Researcher: How does a nanobody hold a site that mixes greasy side chains with charges of both signs? This ACB domain-containing protein presents methionine and phenylalanine on a loop, beside helices bearing leucines, tyrosines, lysines and aspartate.

The target sequence: MSAEAKFNKAVSIVGSLPKDGPVQPTQDDQLTFYGLYKQATVGDVTSKRPGMFDLAGKYKWDAWNKNQGMSKEDAQQAYVDALLEILKKHEDEGDSAQYIEQIQNA

The starting nanobody: QLQLVESGGGLVQAGGSMRLSCAASGSDEYPVDGWHRQAPGKQRELVAAIDYDGTEYDDSVKGRFTISRDNTKNTVYLQMNSLKVEDTAVYYCARQVLDSLVSIEYWGQGTQVTVSS

This is the structural model for those sequences.
């Protein structure tokens, strides 16, 4: 029922993934999670795009700005879906099946 | 480990031209590349920078220097025209890359450019 409950669980799982585990989000995955998290919790970006010498800030801003116009609820669901996609690719490894179950039962 | 290797420096007469090259040993999407210089007794200063969105130049070199990038060779160039004695410095290339959402900056060893009158 609640996209927010699943979203909160997904955020917790992403933040707790083992550094040496089988599930390692790519840099693109990390930017996707960042952008959707900001859209889900803050909404549309309103700050100015950082310049070339704030490289991390520029990429984070771009990842957030890609979601402009998306509702907070839709961003929550998109975050959950992005994590589930990664976990399902590794369903037989580490704790992935447990994480999927936790998200689905949240 | 990313390595940057500068080449093309040397001695040139005022009014002349010189092209610096910076070859990178790693492959990164959309890096920020720059040329910096340090004259004797002065702080290192940005000369020119290039990324996916464009270029930026120090006012003292606008119209005389051009930064460019050849992605197929993973190489950044600095074309220096109308050189002045004041352009004499050690020139360093630098690259910023994004690693796990953190900016990491790499520097070359530097190449001497000497402009004689």
């Amino acid at each position: 029922m609640s996209a927010e409950a699943k979203f909160n669980k997904a955020v917790s799982i992403v933040g707790s993934l083992p550094k040496d585990g089988p599930v390692q989000p790519t840099q693109d995955d990390q930017l996707t999670f960042y952008g959707l998290y900001k859209q889900a919790t803050v909404g549309d970006v309103t700050s100015k795009r950082p310049g070339m010498f704030d490289l991390a800030g520029k990429y984070k801003w771009d990842a957030w700005n890609k979601n402009q116009g998306m509702s907070k609820e839709d961003a929550q669901q998109a975050y959950v879906d992005a994590l589930l996609e990664i976990l399902k690719k590794h369903e037989d490894e580490g704790d992935s099946a447990q994480y999927i179950e936790q998200i689905q039962n949240a | 480990q990313l390595q940057l290797v500068e080449s093309g420096g040397g001695l040139v007469q005022a009014g002349g031209s010189m092209r610096l090259s910076c070859a990178a040993s790693g492959s990164d999407e959309y890096p920020v590349d720059g040329w910096h210089r340090q004259a004797p007794g002065k702080q290192r200063e940005l000369v020119a920078a290039i990324d996916y969105d464009g270029t930026e130049y120090d006012d003292s070199v606008k119209g005389r220097f051009t930064i460019s990038r050849d992605n197929t060779k993973n190489t950044v160039y600095l074309q220096m025209n109308s050189l002045k004695v004041e352009d004499t410095a050690v020139y360093y290339c630098a690259r910023q890359v994004l690693d796990s959402l953190v900016s990491i900056e790499y520097w070359g060893q530097g190449t001497q450019v000497t402009v004689s009158s």

Modeller: Every structure and binding outcome here comes from computation, with nothing measured. Numbering is sequential along each chain and follows no antibody scheme. At the start, binder CDR1 touches target M52, L55 and Y59, while CDR2 forms salt bridges with target R49 and K58. CDR3 lies against the helices, and framework L46 rests on target F53.

Researcher: Binder I50 in CDR2 grazes target M52. Binder L98 in CDR3 contacts target Q27, A56 and Y59, with a backbone hydrogen bond to Q27. Does I50F+L98I gain or lose affinity?

Modeller: It loses predicted affinity, so the start remains the working design. No reliable pose emerges. Isoleucine branches closer to the backbone and phenylalanine adds bulk, so either could disturb the fit.

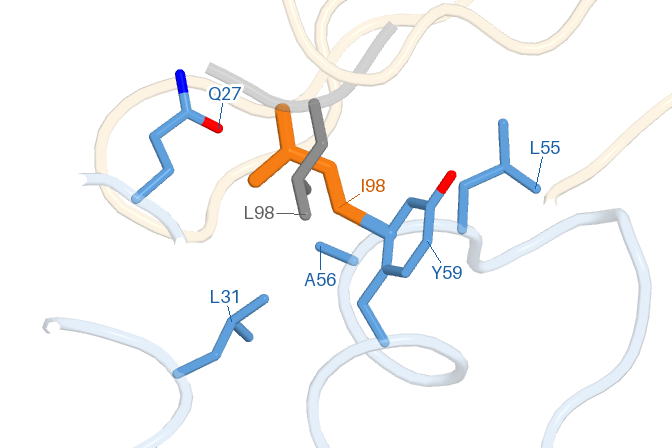
L98I near target Q27, A56 and Y59, with the old side chain gray, the new one orange and target residues blue. Dashes in these pictures mark polar contacts in a single prediction; a bond that most other predictions lack is treated as absent in the text.

Researcher: Binder V32 in CDR1 sits against target M52 and L55. What does V32L do to affinity?

Modeller: It raises predicted affinity and gives the new working design. Leucine keeps both contacts and reaches target F53, probably filling this hydrophobic patch better. Binder Y52 also settles against target Y59.

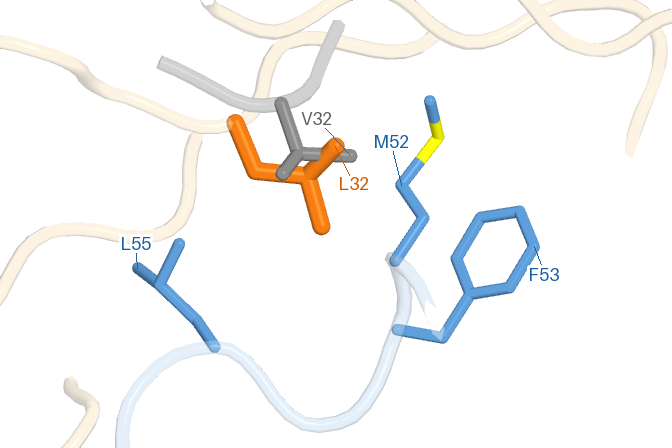
V32L with target M52, F53 and L55.

Researcher: Binder L101 in CDR3 lies against target Q30, L31 and K60. Does L101S weaken or strengthen the grip?

Modeller: It greatly weakens the predicted grip, and the binder cannot be placed with confidence. Small, polar serine probably cannot replace the nonpolar surface that leucine buries against the helices.

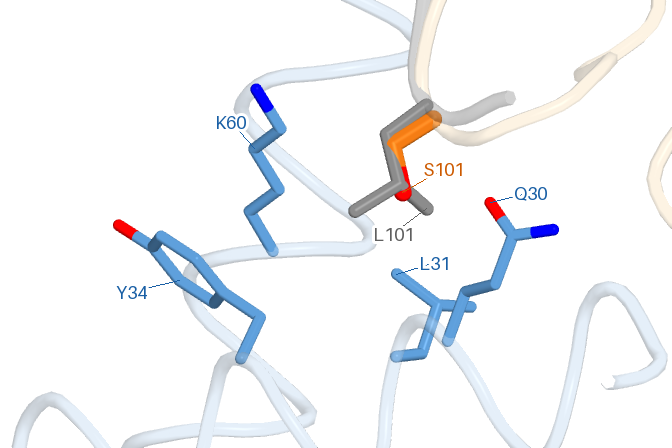
L101S with target Q30, L31, Y34 and K60.

Researcher: Binder Y52 in CDR2 hydrogen-bonds to target R49 and D62 and leans on K58 and Y59. Binder V97 in CDR3 skims target L55. I need something at least as good as the working design. Does Y52W+V97W clear that bar?

Modeller: No, it is predicted to fall short. Binder W52 contacts target L55, K58 and Y59 without tyrosine's hydrogen bonds, while binder W97 stays peripheral. Nearby contacts shift, with binder L32 leaving target M52. The lost bonds may matter, but the two substitutions cannot be separated.

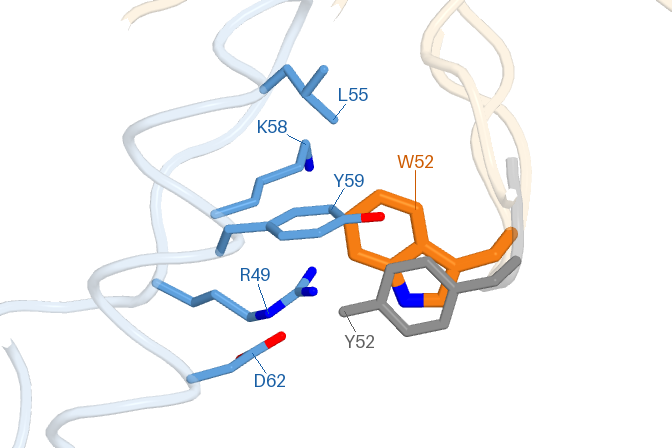
Y52W with target R49, L55, K58, Y59 and D62.

Researcher: Binder Y52 therefore keeps its bonds to target R49 and D62. In CDR3, binder S103 hydrogen-bonds to the backbone of target A56. With Y52E+S103Y, would binding suffer?

Modeller: Yes, predicted binding suffers. Binder E52 touches only target Y59, hydrogen-bonding to it. Binder Y103 rests on target L55 and A56 and bonds to their backbones. Glutamate might sit poorly near acidic target D62, though the added bulk in CDR3 could also be responsible.

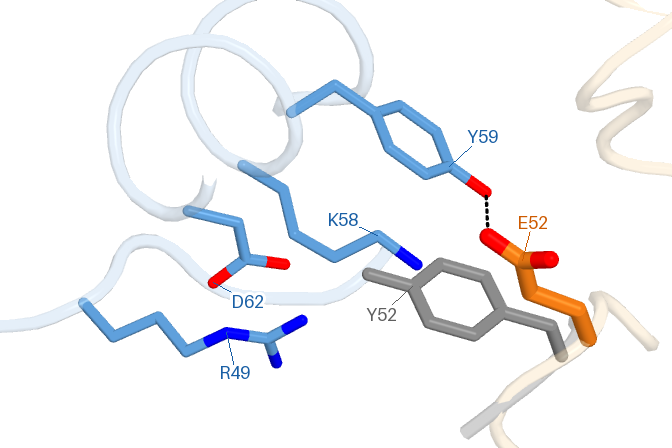
Y52E with target R49, K58, Y59 and D62.

Researcher: Binder L32 contacts target M52, F53 and L55. Binder D51 in CDR2 touches target M52 and forms a salt bridge with K58. Does L32F+D51I compromise recognition?

Modeller: Yes, predicted recognition is severely compromised, leaving no trustworthy pose. Isoleucine cannot form the salt bridge, and phenylalanine may overfill the patch. Either or both could explain the loss.

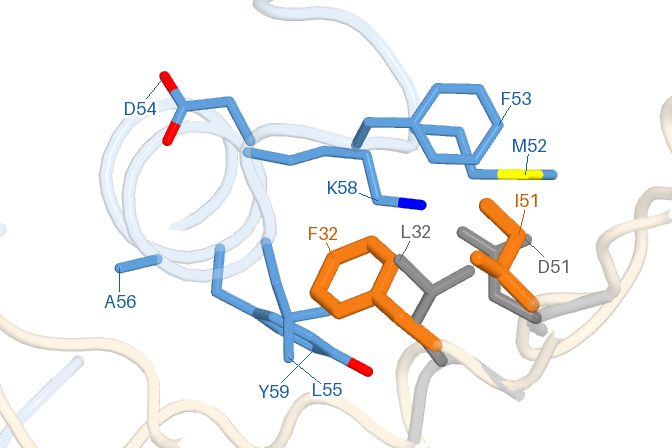
L32F+D51I laid onto the earlier design's pose, near target M52, F53, L55 and K58.

Researcher: Binder E56 in CDR2 rests against target M52 and F53. Tell me whether E56F gains or loses affinity.

Modeller: Neither; predicted affinity is about the same, so glutamate stays. The ring contacts target F53 but not M52, perhaps trading one contact for a more hydrophobic version of the other.

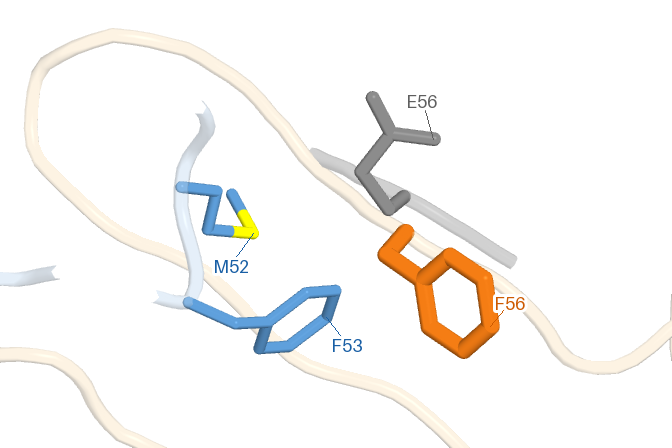
E56F with target M52 and F53.

Researcher: Binder T55 in CDR2 only brushes target M52. What does T55V do to affinity?

Modeller: It leaves computed affinity essentially alone and is not carried forward. Valine also just brushes target M52, suggesting that threonine's hydroxyl contributes little here.

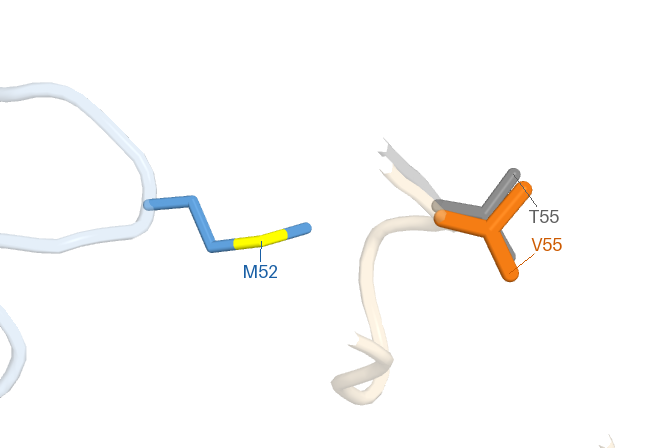
T55V with target M52.

Researcher: Binder Y52 still bonds to target R49 and D62 and contacts K58 and Y59. Binder Q96 in CDR3 scarcely reaches target F53 and L55. Does Y52N+Q96T weaken or strengthen the grip?

Modeller: It strengthens the modelled grip, and both substitutions join the working design. Binder T96 sits against target L55, and binder Y30 gains contact with target D28. Binder N52 merely grazes target Y59, so tyrosine's hydrogen bonds are dispensable in this pairing. Threonine's closer fit may help, but neither substitution can be credited alone.

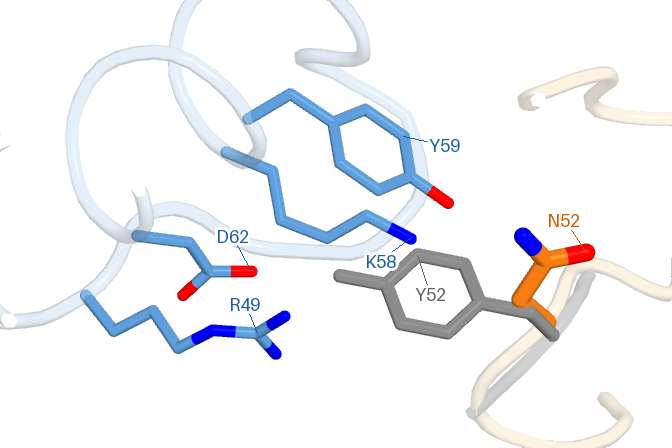
Y52N with target R49, K58, Y59 and D62.

Researcher: Binder D51 touches target M52 and pairs with K58, while binder S103 bonds to the backbone of target A56. Does D51G+S103V at least match the working design?

Modeller: No, its predicted binding falls short. Binder G51 hardly reaches target M52, and binder V103 touches target A56 without the hydrogen bond. CDR3 gains backbone bonds to target Q27, but these apparently do not offset the lost polar pairings and some lost CDR1 contacts.

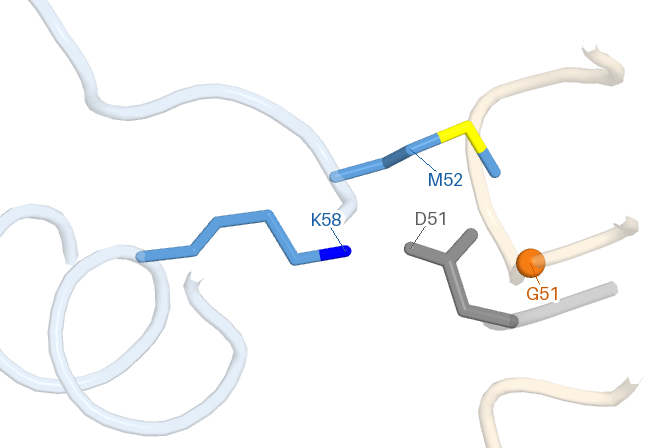
D51G with target M52 and K58.

Researcher: Binder D99 in CDR3 makes only glancing contact with target Q27. Would binding suffer with D99I?

Modeller: No, it is expected to hold steady, and aspartate stays. Isoleucine is just as marginal against target Q27. Some contacts shift elsewhere, but this side chain probably contributes little.

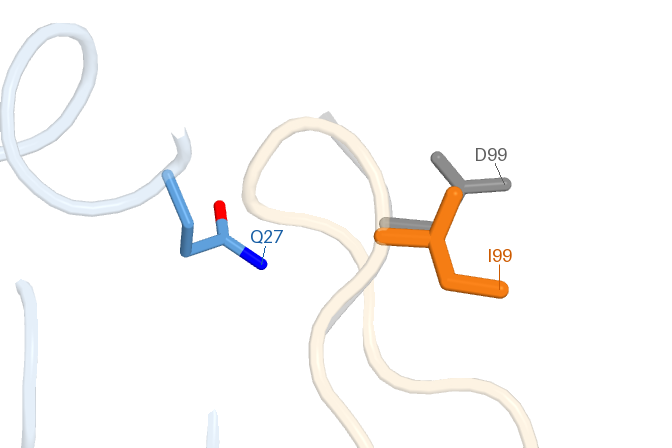
D99I with target Q27.

Researcher: Binder E29 in CDR1 lies close to target D28, and both are negative. Does E29K compromise recognition?

Modeller: No, predicted recognition improves, and lysine enters the working design. It lies against target D28 and forms a salt bridge, so the likely reason is that repulsion becomes attraction.

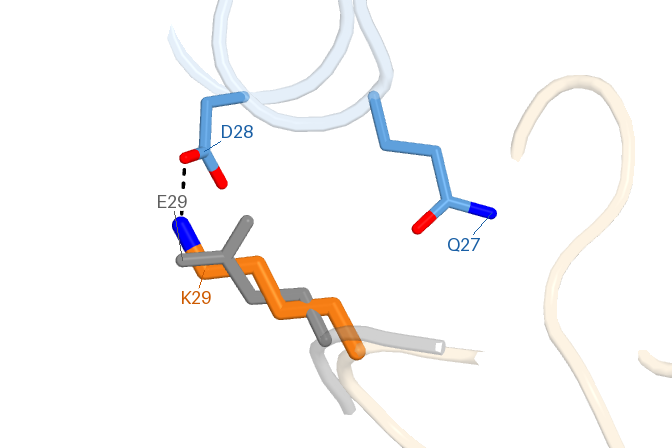
E29K with target Q27 and D28.

Researcher: Binder P31 in CDR1 has no consistent contact with the target. Does P31R gain or lose affinity?

Modeller: It gains predicted affinity and is carried forward. Arginine only skims target L55 and Y59. Meanwhile, binder N52 gains a hydrogen bond to target Y59, and binder L32 leaves target L55. These contacts do not clearly explain the gain; removing proline may let the loop settle differently.

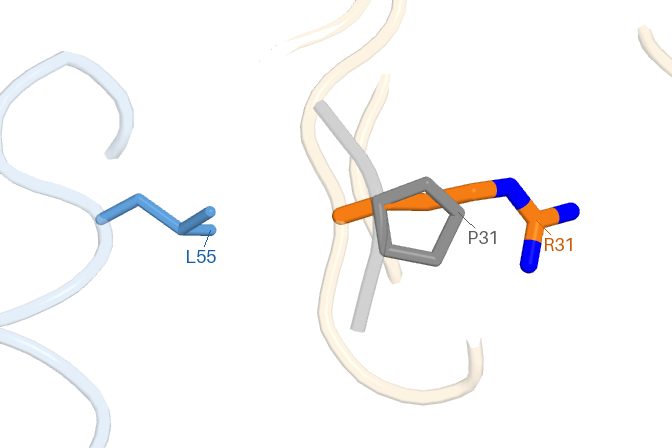
P31R with target L55.

Researcher: Binder L98 now contacts target L55 and A56, keeping its backbone bond to Q27. Binder L101 sits against target Q30, L31 and Y34. What does L98D+L101Y do to affinity?

Modeller: It sharply reduces predicted affinity, and no dependable pose remains. Aspartate would bring charge onto a nonpolar surface, and tyrosine may be too large for leucine's place. Their separate effects are unknown.

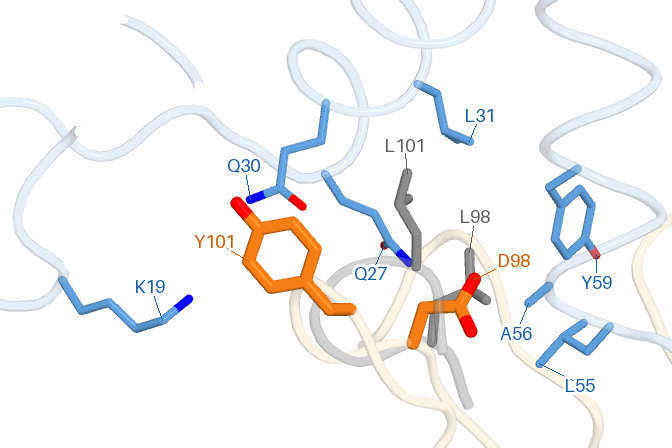
L98D+L101Y near target Q27, Q30, L31, L55 and A56.

Researcher: Binder S103 retains its hydrogen bond to the backbone of target A56. Does S103R alone weaken or strengthen the grip?

Modeller: It weakens the computed grip. Arginine finds no stable partner, and binder L101 loses contact with target Y34. Serine probably suits this spot by being both compact and able to hydrogen-bond; the earlier tyrosine keeps the bond, yet that design also falls behind.

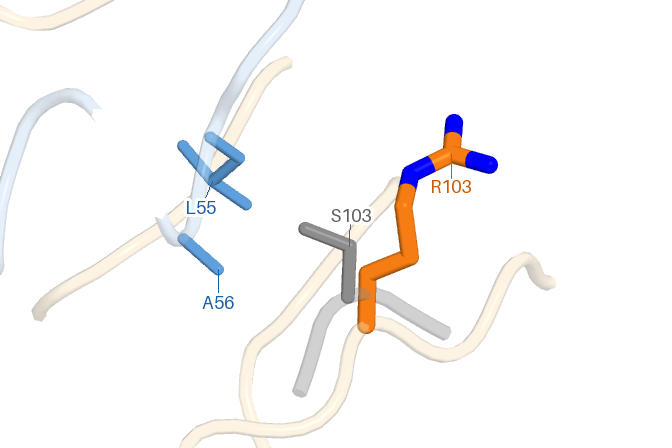
S103R with target L55 and A56.

Researcher: Binder Y30 in CDR1 contacts target Q27, D28, L31 and Y59 and hydrogen-bonds to D28. Does Y30V compromise recognition?

Modeller: Yes, predicted recognition is compromised, so tyrosine stays. Valine touches target Q27, L55 and Y59 but misses D28 and L31, and binder K29 loses its salt bridge. Tyrosine's reach and hydroxyl probably help hold CDR1 against this helix.

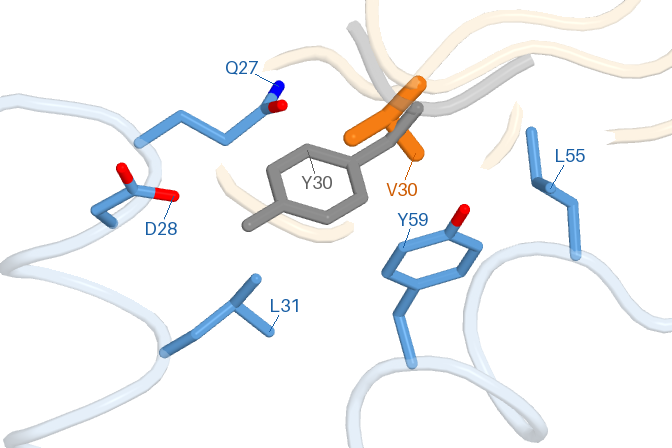
Y30V with target Q27, D28, L31, L55 and Y59.

Researcher: Which design is best overall?

Modeller: The one carrying E29K+P31R+V32L+Y52N+Q96T. It is predicted to bind far better than the start, and its interface is modelled with confidence.

Its sequence: QLQLVESGGGLVQAGGSMRLSCAASGSDKYRLDGWHRQAPGKQRELVAAIDNDGTEYDDSVKGRFTISRDNTKNTVYLQMNSLKVEDTAVYYCARTVLDSLVSIEYWGQGTQVTVSS

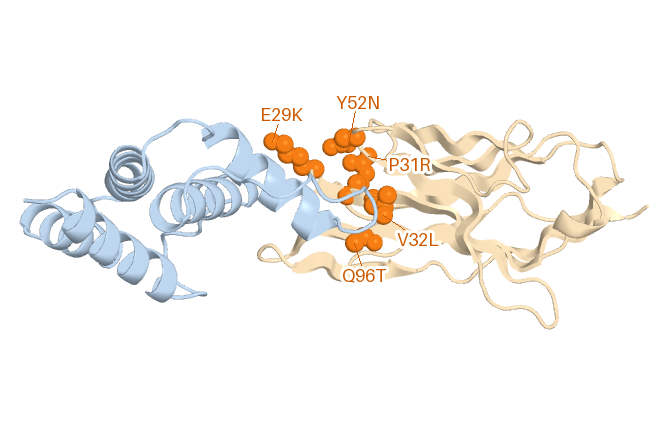
The whole final complex, with the target pale blue, the binder pale orange and side chains that differ from the start as orange spheres.

Researcher: What does this target want from a binder?

Modeller: The predictions favor medium-sized hydrophobic side chains: binder L32 against target M52 and F53, binder L98 against target L55 and A56, and binder L101 against target Q30, L31 and Y34. Around them, they favor complementary charges, with binder K29 facing target D28, binder D51 facing target K58, and binder D53 facing target R49 and K58. Binder Y30 supplies a ring and a hydrogen bond, and binder S103 a small partner for the target backbone. The evidence for binder D51 and L98 comes from paired substitutions, and for D53 from contacts alone.

The predictions also favor binder R31 and the N52 and T96 pair, for less certain reasons. Extra hydrophobicity at binder positions 55, 56 and 99 brings no predicted benefit. They argue against an acid at binder position 29, shrinking Y30 to valine or L101 to serine, and arginine at 103. More tentatively, they disfavor giving up binder D51 or replacing the interface leucines with aromatic or charged side chains.